The surface that this nanobody covers on small ribosomal subunit protein eS24, from an unclassified Candidatus Bathyarchaeota archaeon, is built mostly from helices and loops. It mixes aromatic and aliphatic side chains with charges of both signs.

Target sequence: MDIEVLEEFYNPLLERREVRFQVKHPGSATPERFKVRQALREVFNVDLDRLFILRLVTKTGMNVSEGICHIYENPENVKYLVPRHIYVKNLPPEERAKLKEAR

Starting nanobody: QVQLVETGGGLVQPGGSLKLSCAASGSSLRNYITGWYRQAPGKQRELVATMAFYYLEISEDSVKGRFTISRDNAKNTVYLQMNSLKPEDTAVYYCNAYDLLTGGKEYWGQGTQVTVSS

The two are predicted to dock like this:
Amino acid sequence: MDIEVLEEFYNPLLERREVRFQVKHPGSATPERFKVRQALREVFNVDLDRLFILRLVTKTGMNVSEGICHIYENPENVKYLVPRHIYVKNLPPEERAKLKEAR
Amino acid sequence: QVQLVETGGGLVQPGGSLKLSCAASGSSLRNYITGWYRQAPGKQRELVATMAFYYLEISEDSVKGRFTISRDNAKNTVYLQMNSLKPEDTAVYYCNAYDLLTGGKEYWGQGTQVTVSS
Repeated sequence: MDIEVLEEFYNPLLERREVRFQVKHPGSATPERFKVRQALREVFNVDLDRLFILRLVTKTGMNVSEGICHIYENPENVKYLVPRHIYVKNLPPEERAKLKEAR
Repeated sequence: QVQLVETGGGLVQPGGSLKLSCAASGSSLRNYITGWYRQAPGKQRELVATMAFYYLEISEDSVKGRFTISRDNAKNTVYLQMNSLKPEDTAVYYCNAYDLLTGGKEYWGQGTQVTVSS
């Protein structure tokens, strides 16, 4: 898959980068969110504890997805600024399954 | 690759407290989802608490409000504070780490025995 950064805004009040991006995935279904998150980590050269995908939607035409991610300057702010439902969506599938099984 | 060593288990009376430690070496825990599991004799291993990115996830209702997971990245260590211990909490407690960079490699400690005498 190929990542293209479309826009980036730095939010100084929240100490985070707010990024709009595209994923090109010719001949493939929409990539799993955690796989896209790993690819974005390599693009931005940051650890995963700083990077969270808020939205990932496949565009009409089925070969391109568009998304929004936030990159936190200080990973300790994540627990105050990232809603739990976004955190859970950013987990690997195996870890999400563990939360369901533990009930 | 990470190695995990649990300490802090032991014998305690009902109502007592213990703090378990899981020291990691070989790799920084910043790239791992970490958790505590327990296994009582004759039972399946069950999730007690998990933590990634400073979020606390406690999945078993019987430990909510009594057990707290925490992590100190500078010491590369995960903790489980256990309060108001009950005989039902008697088990071997295991530390777990899930590798976020490779997506699927899991590492386990050797376990530490916690015994709550009635």

All structures and binding effects here are computed, so however believable, they remain unmeasured predictions. Each mutant is built from and compared with the parent sequence, the best design so far. Replacements are always in the binder, and target residues are identified as such.

What does L100Y, in the CDR3 loop, do?

Prediction: Predicted affinity falls sharply. L100 rests against target F34 and P92, and its backbone hydrogen-bonds to target Q38. With tyrosine, no reliable binding arrangement emerges, suggesting that this nonpolar patch poorly accommodates a bulkier ring with a polar tip.

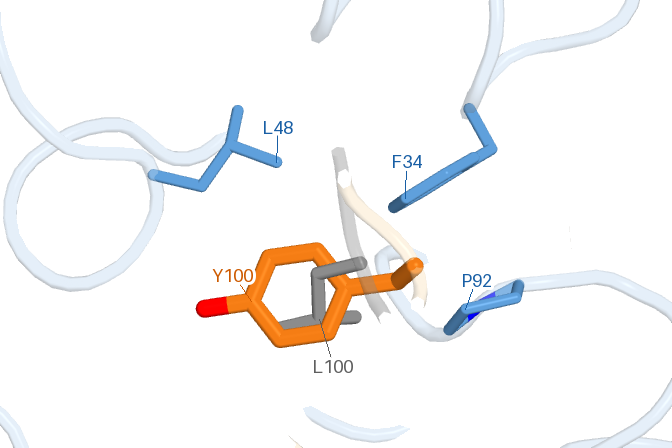
L100Y beside target F34, L48 and P92, with the old side chain gray, the new one orange and target residues blue. Here and below, any dashes link polar atoms that lie close in one sampled model; the description keeps to bonds found in a majority of the models.

How does R30Y in CDR1 fare together with F53Y in CDR2?

Prediction: There is a large decrease in predicted affinity. In the parent sequence, R30 forms salt bridges with target D47 and D49, while F53 nestles among target R37, L48, D49, F52 and Y87. The mutant loses a charge at one site and adds a hydroxyl at the other, but it cannot be placed with confidence, and the two effects cannot be separated.

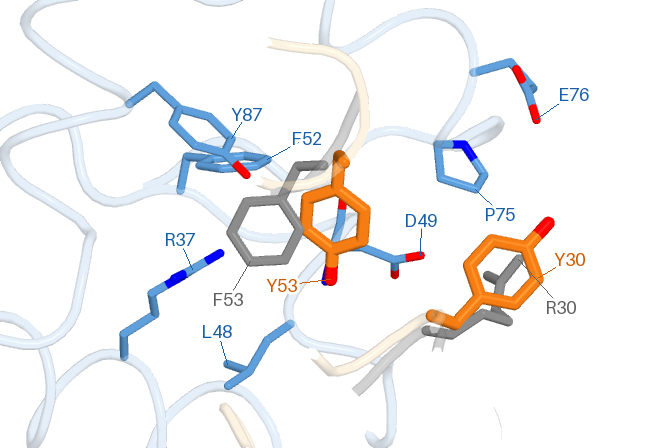
F53Y and R30Y with target R37, L48, D49, F52 and Y87.

What follows from N96G, at the base of CDR3?

Prediction: Predicted affinity decreases steeply. N96 only grazes target K98, so contacts do not explain why the mutant lacks a convincing bound structure. Glycine may loosen the loop's support.

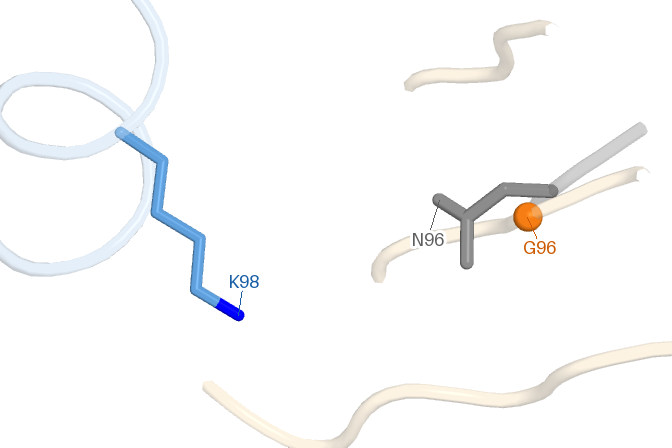
N96G near target K98.

What about R30G in CDR1?

Prediction: Predicted affinity rises, and this mutant becomes the parent sequence. The arginine's salt bridges give way to a hydrogen bond between the backbones of G30 and target D49. Binder S28 and N31 gain hydrogen bonds to target D47, although E57 loses its salt bridge to target R84. Removing the side chain plausibly lets CDR1 settle closer to the acidic loop.

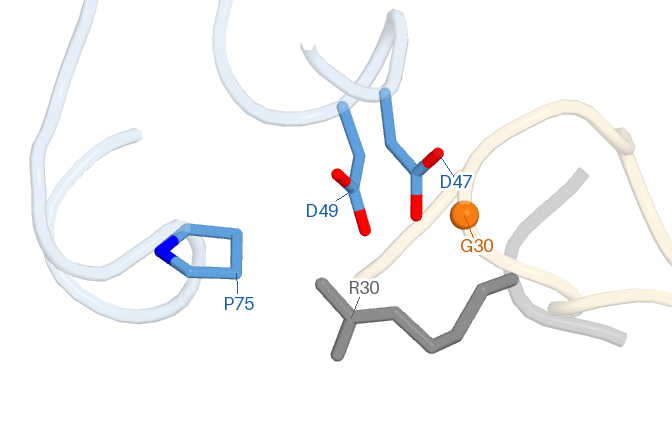
R30G with target D47, D49 and P75.

How does the design respond to Y98R in CDR3?

Prediction: Predicted affinity is essentially unchanged, and the parent sequence stays. Tyrosine lies against target P92, E94 and E95. Arginine forms a salt bridge with target E95 but sits near the positive target K98, which loses its bonds to binder Y37 and E106. Gains and losses appear to cancel.

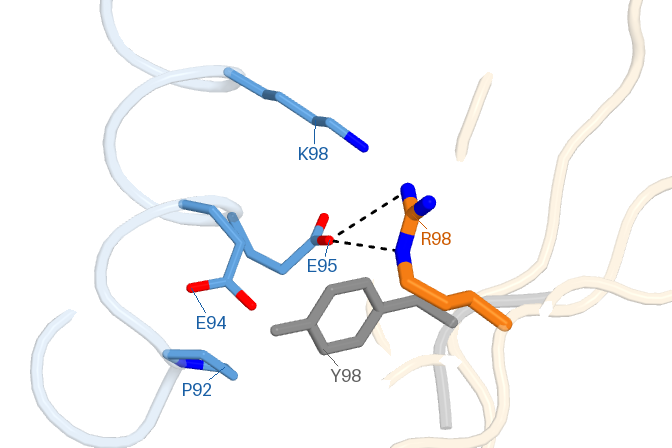
Y98R with target P92, E94, E95 and K98.

What if A52I in CDR2 accompanies Y98R?

Prediction: Predicted affinity increases, and both replacements are kept. A52 contacts target Y87, whereas the larger isoleucine reaches target L91 and L99. R98 again pairs with target E95. Since Y98R alone is neutral, the new hydrophobic packing is the likely source of the gain, at least alongside R98.

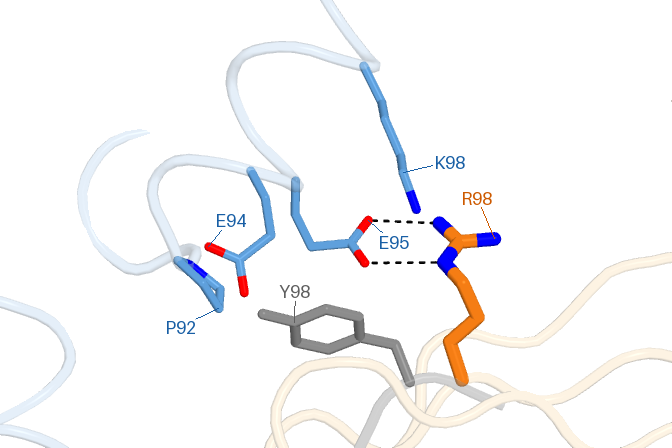
The Y98R replacement among target P92, E94, E95 and K98.

What comes of Y55F in CDR2 with L101H in CDR3?

Prediction: Predicted affinity falls. The binder shifts, and residue 55 trades target R84 for V78 and K79 while staying against target Y87. L101 touches target Q38, R41 and L48, but histidine retains only the first. Either replacement could be responsible.

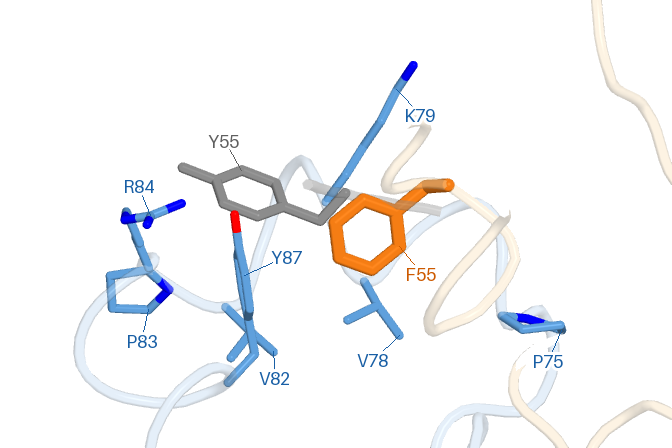
Y55F with target V78, K79, R84 and Y87.

How do I33K in CDR1 and I52R in CDR2 perform?

Prediction: The pair brings a steep fall in predicted affinity. I33 lies against target E95, and I52 against target L91 and L99. Lysine might seem a match for the glutamate, but a charged arginine probably suits the leucines poorly. With no dependable mutant complex, the cause remains uncertain.

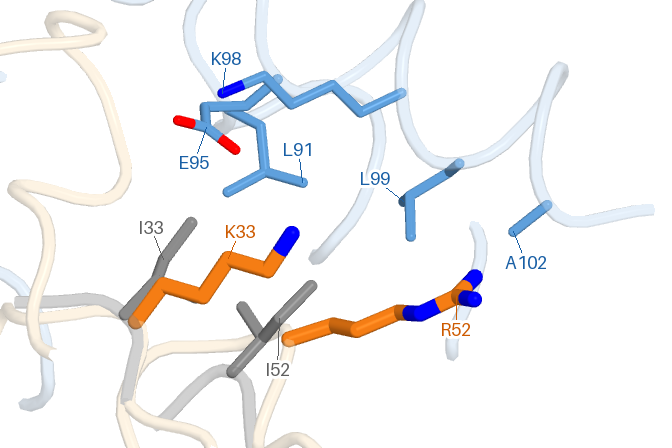
I52R and I33K overlaid on the parent's pose, near target L91, E95 and L99.

What is the effect of N31I in CDR1 with F53E?

Prediction: Predicted affinity decreases greatly, and no clear binding mode remains. N31 hydrogen-bonds to target D47 and the backbone of target L48, which an isoleucine side chain cannot do. Glutamate replaces a well-packed ring with a negative charge near target D49. Both could be costly.

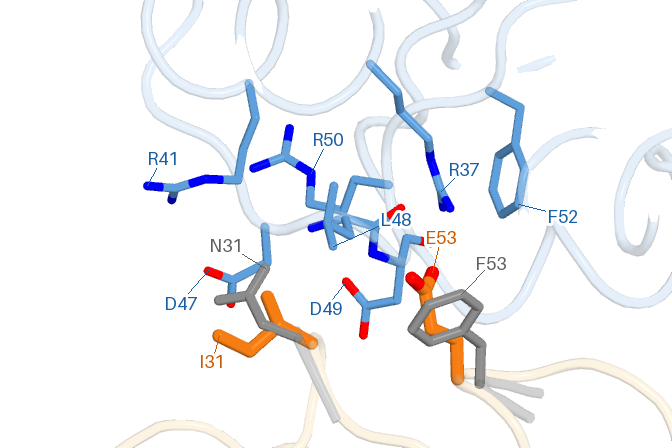
F53E and N31I overlaid on the parent's pose, near target R37, D47, L48 and D49.

And N31R combined with L100R?

Prediction: Predicted affinity falls a long way. The mutant has no trustworthy placement. Long, charged side chains may disturb both N31's hydrogen bonding to the acidic loop and L100's packing against target F34, L48 and P92.

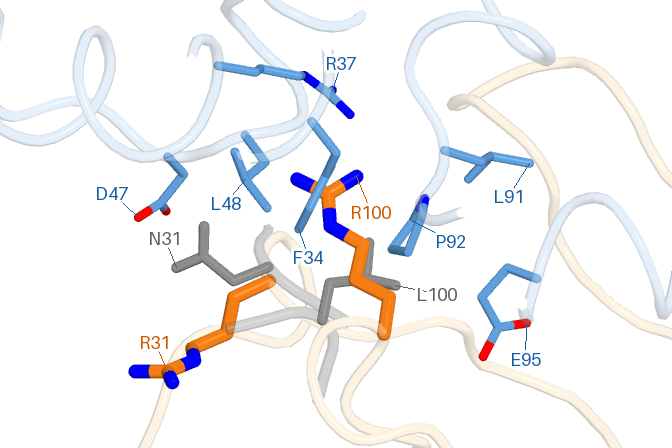
L100R and N31R overlaid on the parent's pose, near target F34, D47, L48 and P92.

What happens with R98Y and G103K, both in CDR3?

Prediction: A large decrease in predicted affinity results. Tyrosine still touches target E95 but gives up the salt bridge, while lysine, like the glycine before it, only brushes target E94. Tyrosine and arginine fare alike at 98 in an earlier background, so the contacts do not readily explain a loss this size.

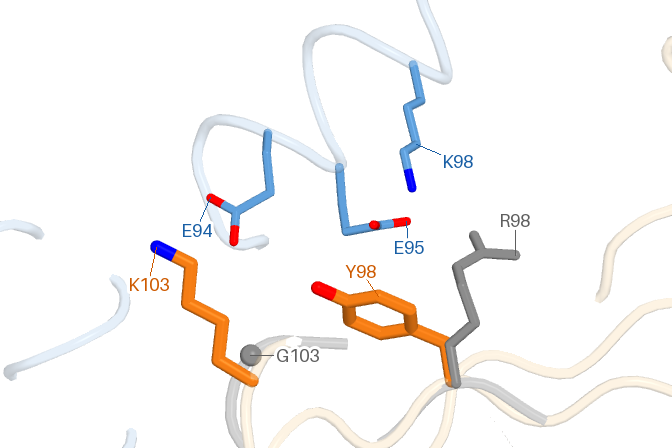
R98Y and G103K with target E94, E95 and K98.

Where do L56A in CDR2 and G103L lead?

Prediction: Predicted affinity rises, and both replacements join the parent sequence. Residue 56 makes no lasting target contact in either form. Unlike glycine, L103 reaches target F34 and P92, the patch that L100 also covers, and binder Y55 gains a hydrogen bond to target R84. Extra nonpolar burial is a reasonable explanation, though an indirect contribution from L56A cannot be excluded.

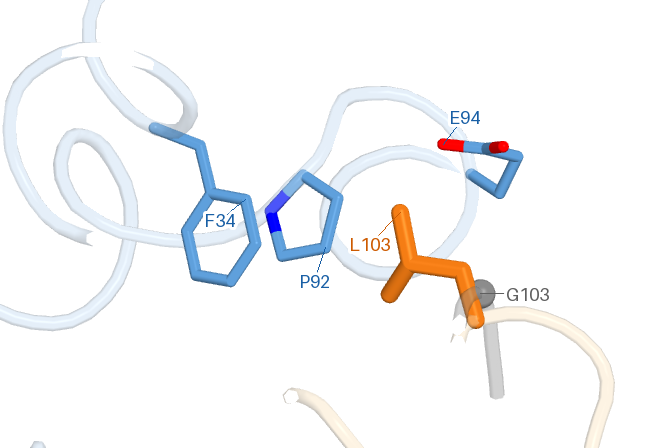
G103L with target F34, P92 and E94.

What does G30Y do alongside R98H?

Prediction: Predicted affinity decreases sharply. Y30 hydrogen-bonds to target D49, but glycine's backbone pairing is gone, and binder S28 and N31 lose their hold on target D47. Histidine replaces the salt bridge to target E95 with a hydrogen bond. The result fits the idea that position 30 needs to be small, without isolating it.

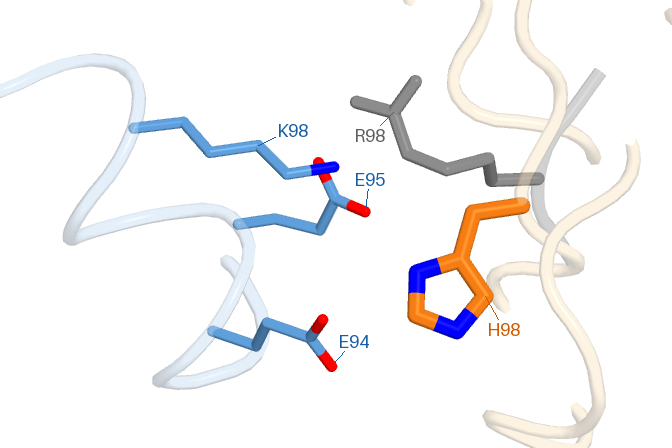
R98H with target E94, E95 and K98.

How about S28F in CDR1 with L101Q?

Prediction: Here predicted affinity falls steeply. Phenylalanine cannot make serine's hydrogen bond to target D47, and glutamine only skims target R41 and L48, where leucine sits snugly. A polar contact and a packing contact weaken together, and either may matter.

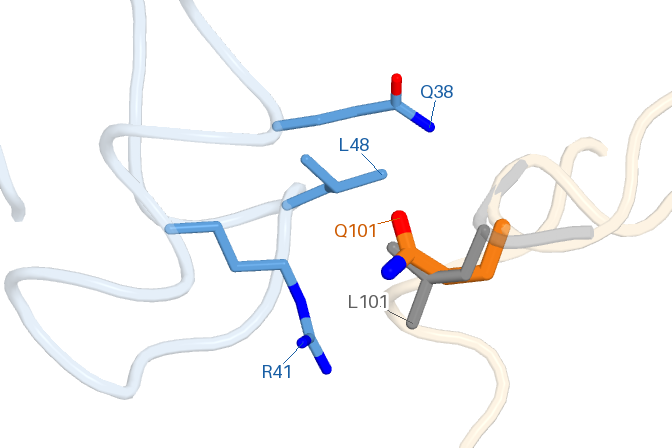
L101Q with target Q38, R41 and L48.

What results from Y54W in CDR2 with R98H?

Prediction: Predicted affinity decreases. Tryptophan stays against target P75, V78 and K79 and adds target E76, but loses tyrosine's hydrogen bond to target D49. H98 again lacks the salt bridge to target E95. The larger ring apparently does not offset these losses.

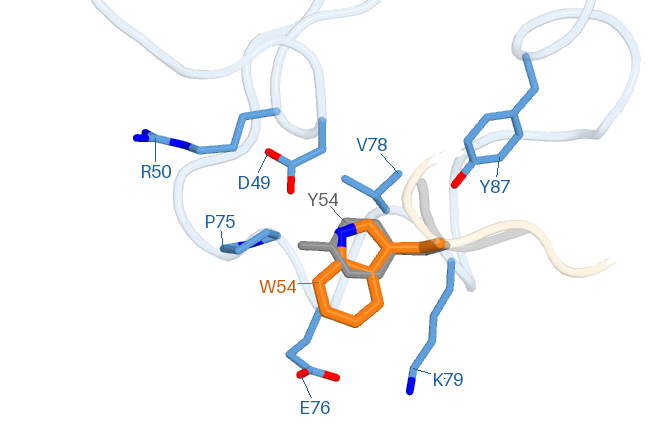
Y54W with target D49, P75, E76, V78 and K79.

How does F53Y fare with L100E?

Prediction: The fall in predicted affinity is large. Y53 keeps the ring's contacts and adds a hydrogen bond to target R37. E100 forms a salt bridge with the same arginine but loses leucine's contact with target F34. The new bonds may not repay the cost of stripping water from polar groups in largely nonpolar surroundings.

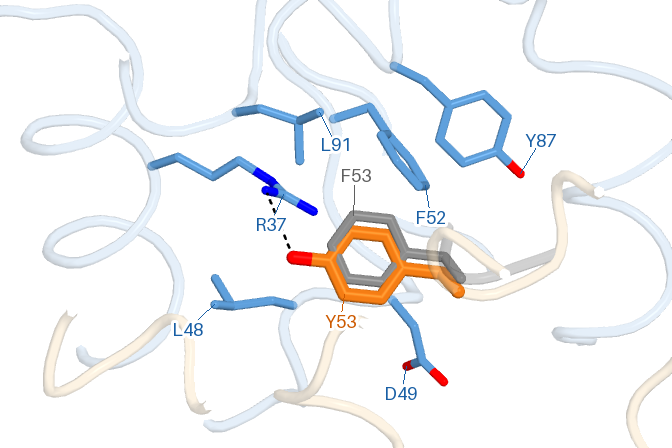
F53Y with target R37, L48, D49, F52 and Y87.

What do R98N and L101D do together?

Prediction: Predicted affinity decreases greatly. Asparagine touches target E95 without arginine's salt bridge. Aspartate gains one with target R41 but gives up leucine's packing, and target L48 loses contact with both binder 101 and F53. The new charge pair seems insufficient to cover the combined losses.

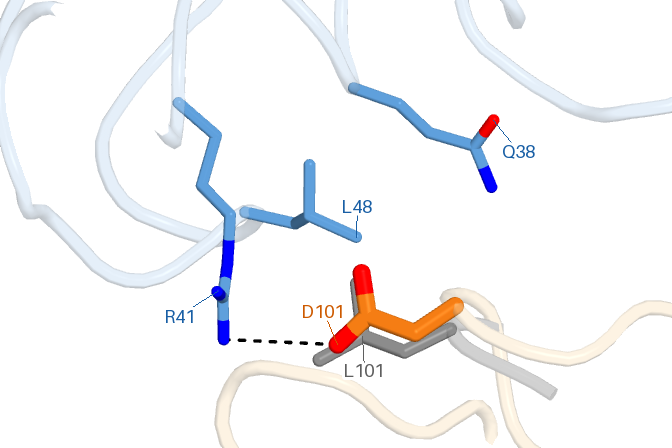
L101D with target Q38, R41 and L48.

The best design overall carries R30G, A52I, L56A, Y98R and G103L. Its predicted affinity is far above that of the starting nanobody, and its interface is modelled with confidence.

Final sequence: QVQLVETGGGLVQPGGSLKLSCAASGSSLGNYITGWYRQAPGKQRELVATMIFYYAEISEDSVKGRFTISRDNAKNTVYLQMNSLKPEDTAVYYCNARDLLTLGKEYWGQGTQVTVSS

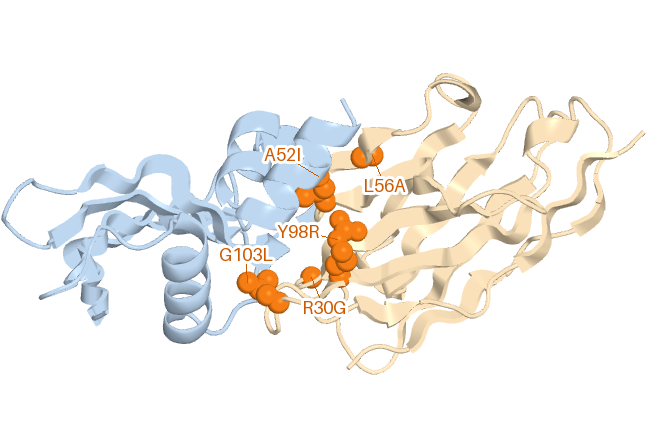
The whole final complex, with the target pale blue, the binder pale orange and side chains that differ from the start as orange spheres.

Against this target, the predictions favor nonpolar side chains at the main packing sites: phenylalanine at binder 53 against target L48, F52 and Y87, isoleucine at 52 against target L91 and L99, leucines at 100 and 103 over target F34 and P92, and leucine at 101 beside target R41 and L48. At the target's acidic D47 and D49, they favor glycine at binder 30, flanked by the small hydrogen-bonding S28 and N31.

Binder Y54 and Y55 combine ring packing with hydrogen bonds to target D49 and R84, respectively. Binder R98 pairs with target E95, although it brings no predicted gain when introduced alone.

The predictions disfavor tyrosine at binder 100 and glycine at 96. With less certainty, because the replacements come in pairs, they also argue against bulky residues at 28, 30 and 31, and against charged or more polar ones at 52, 53, 100 and 101, even where a new salt bridge or hydrogen bond is on offer.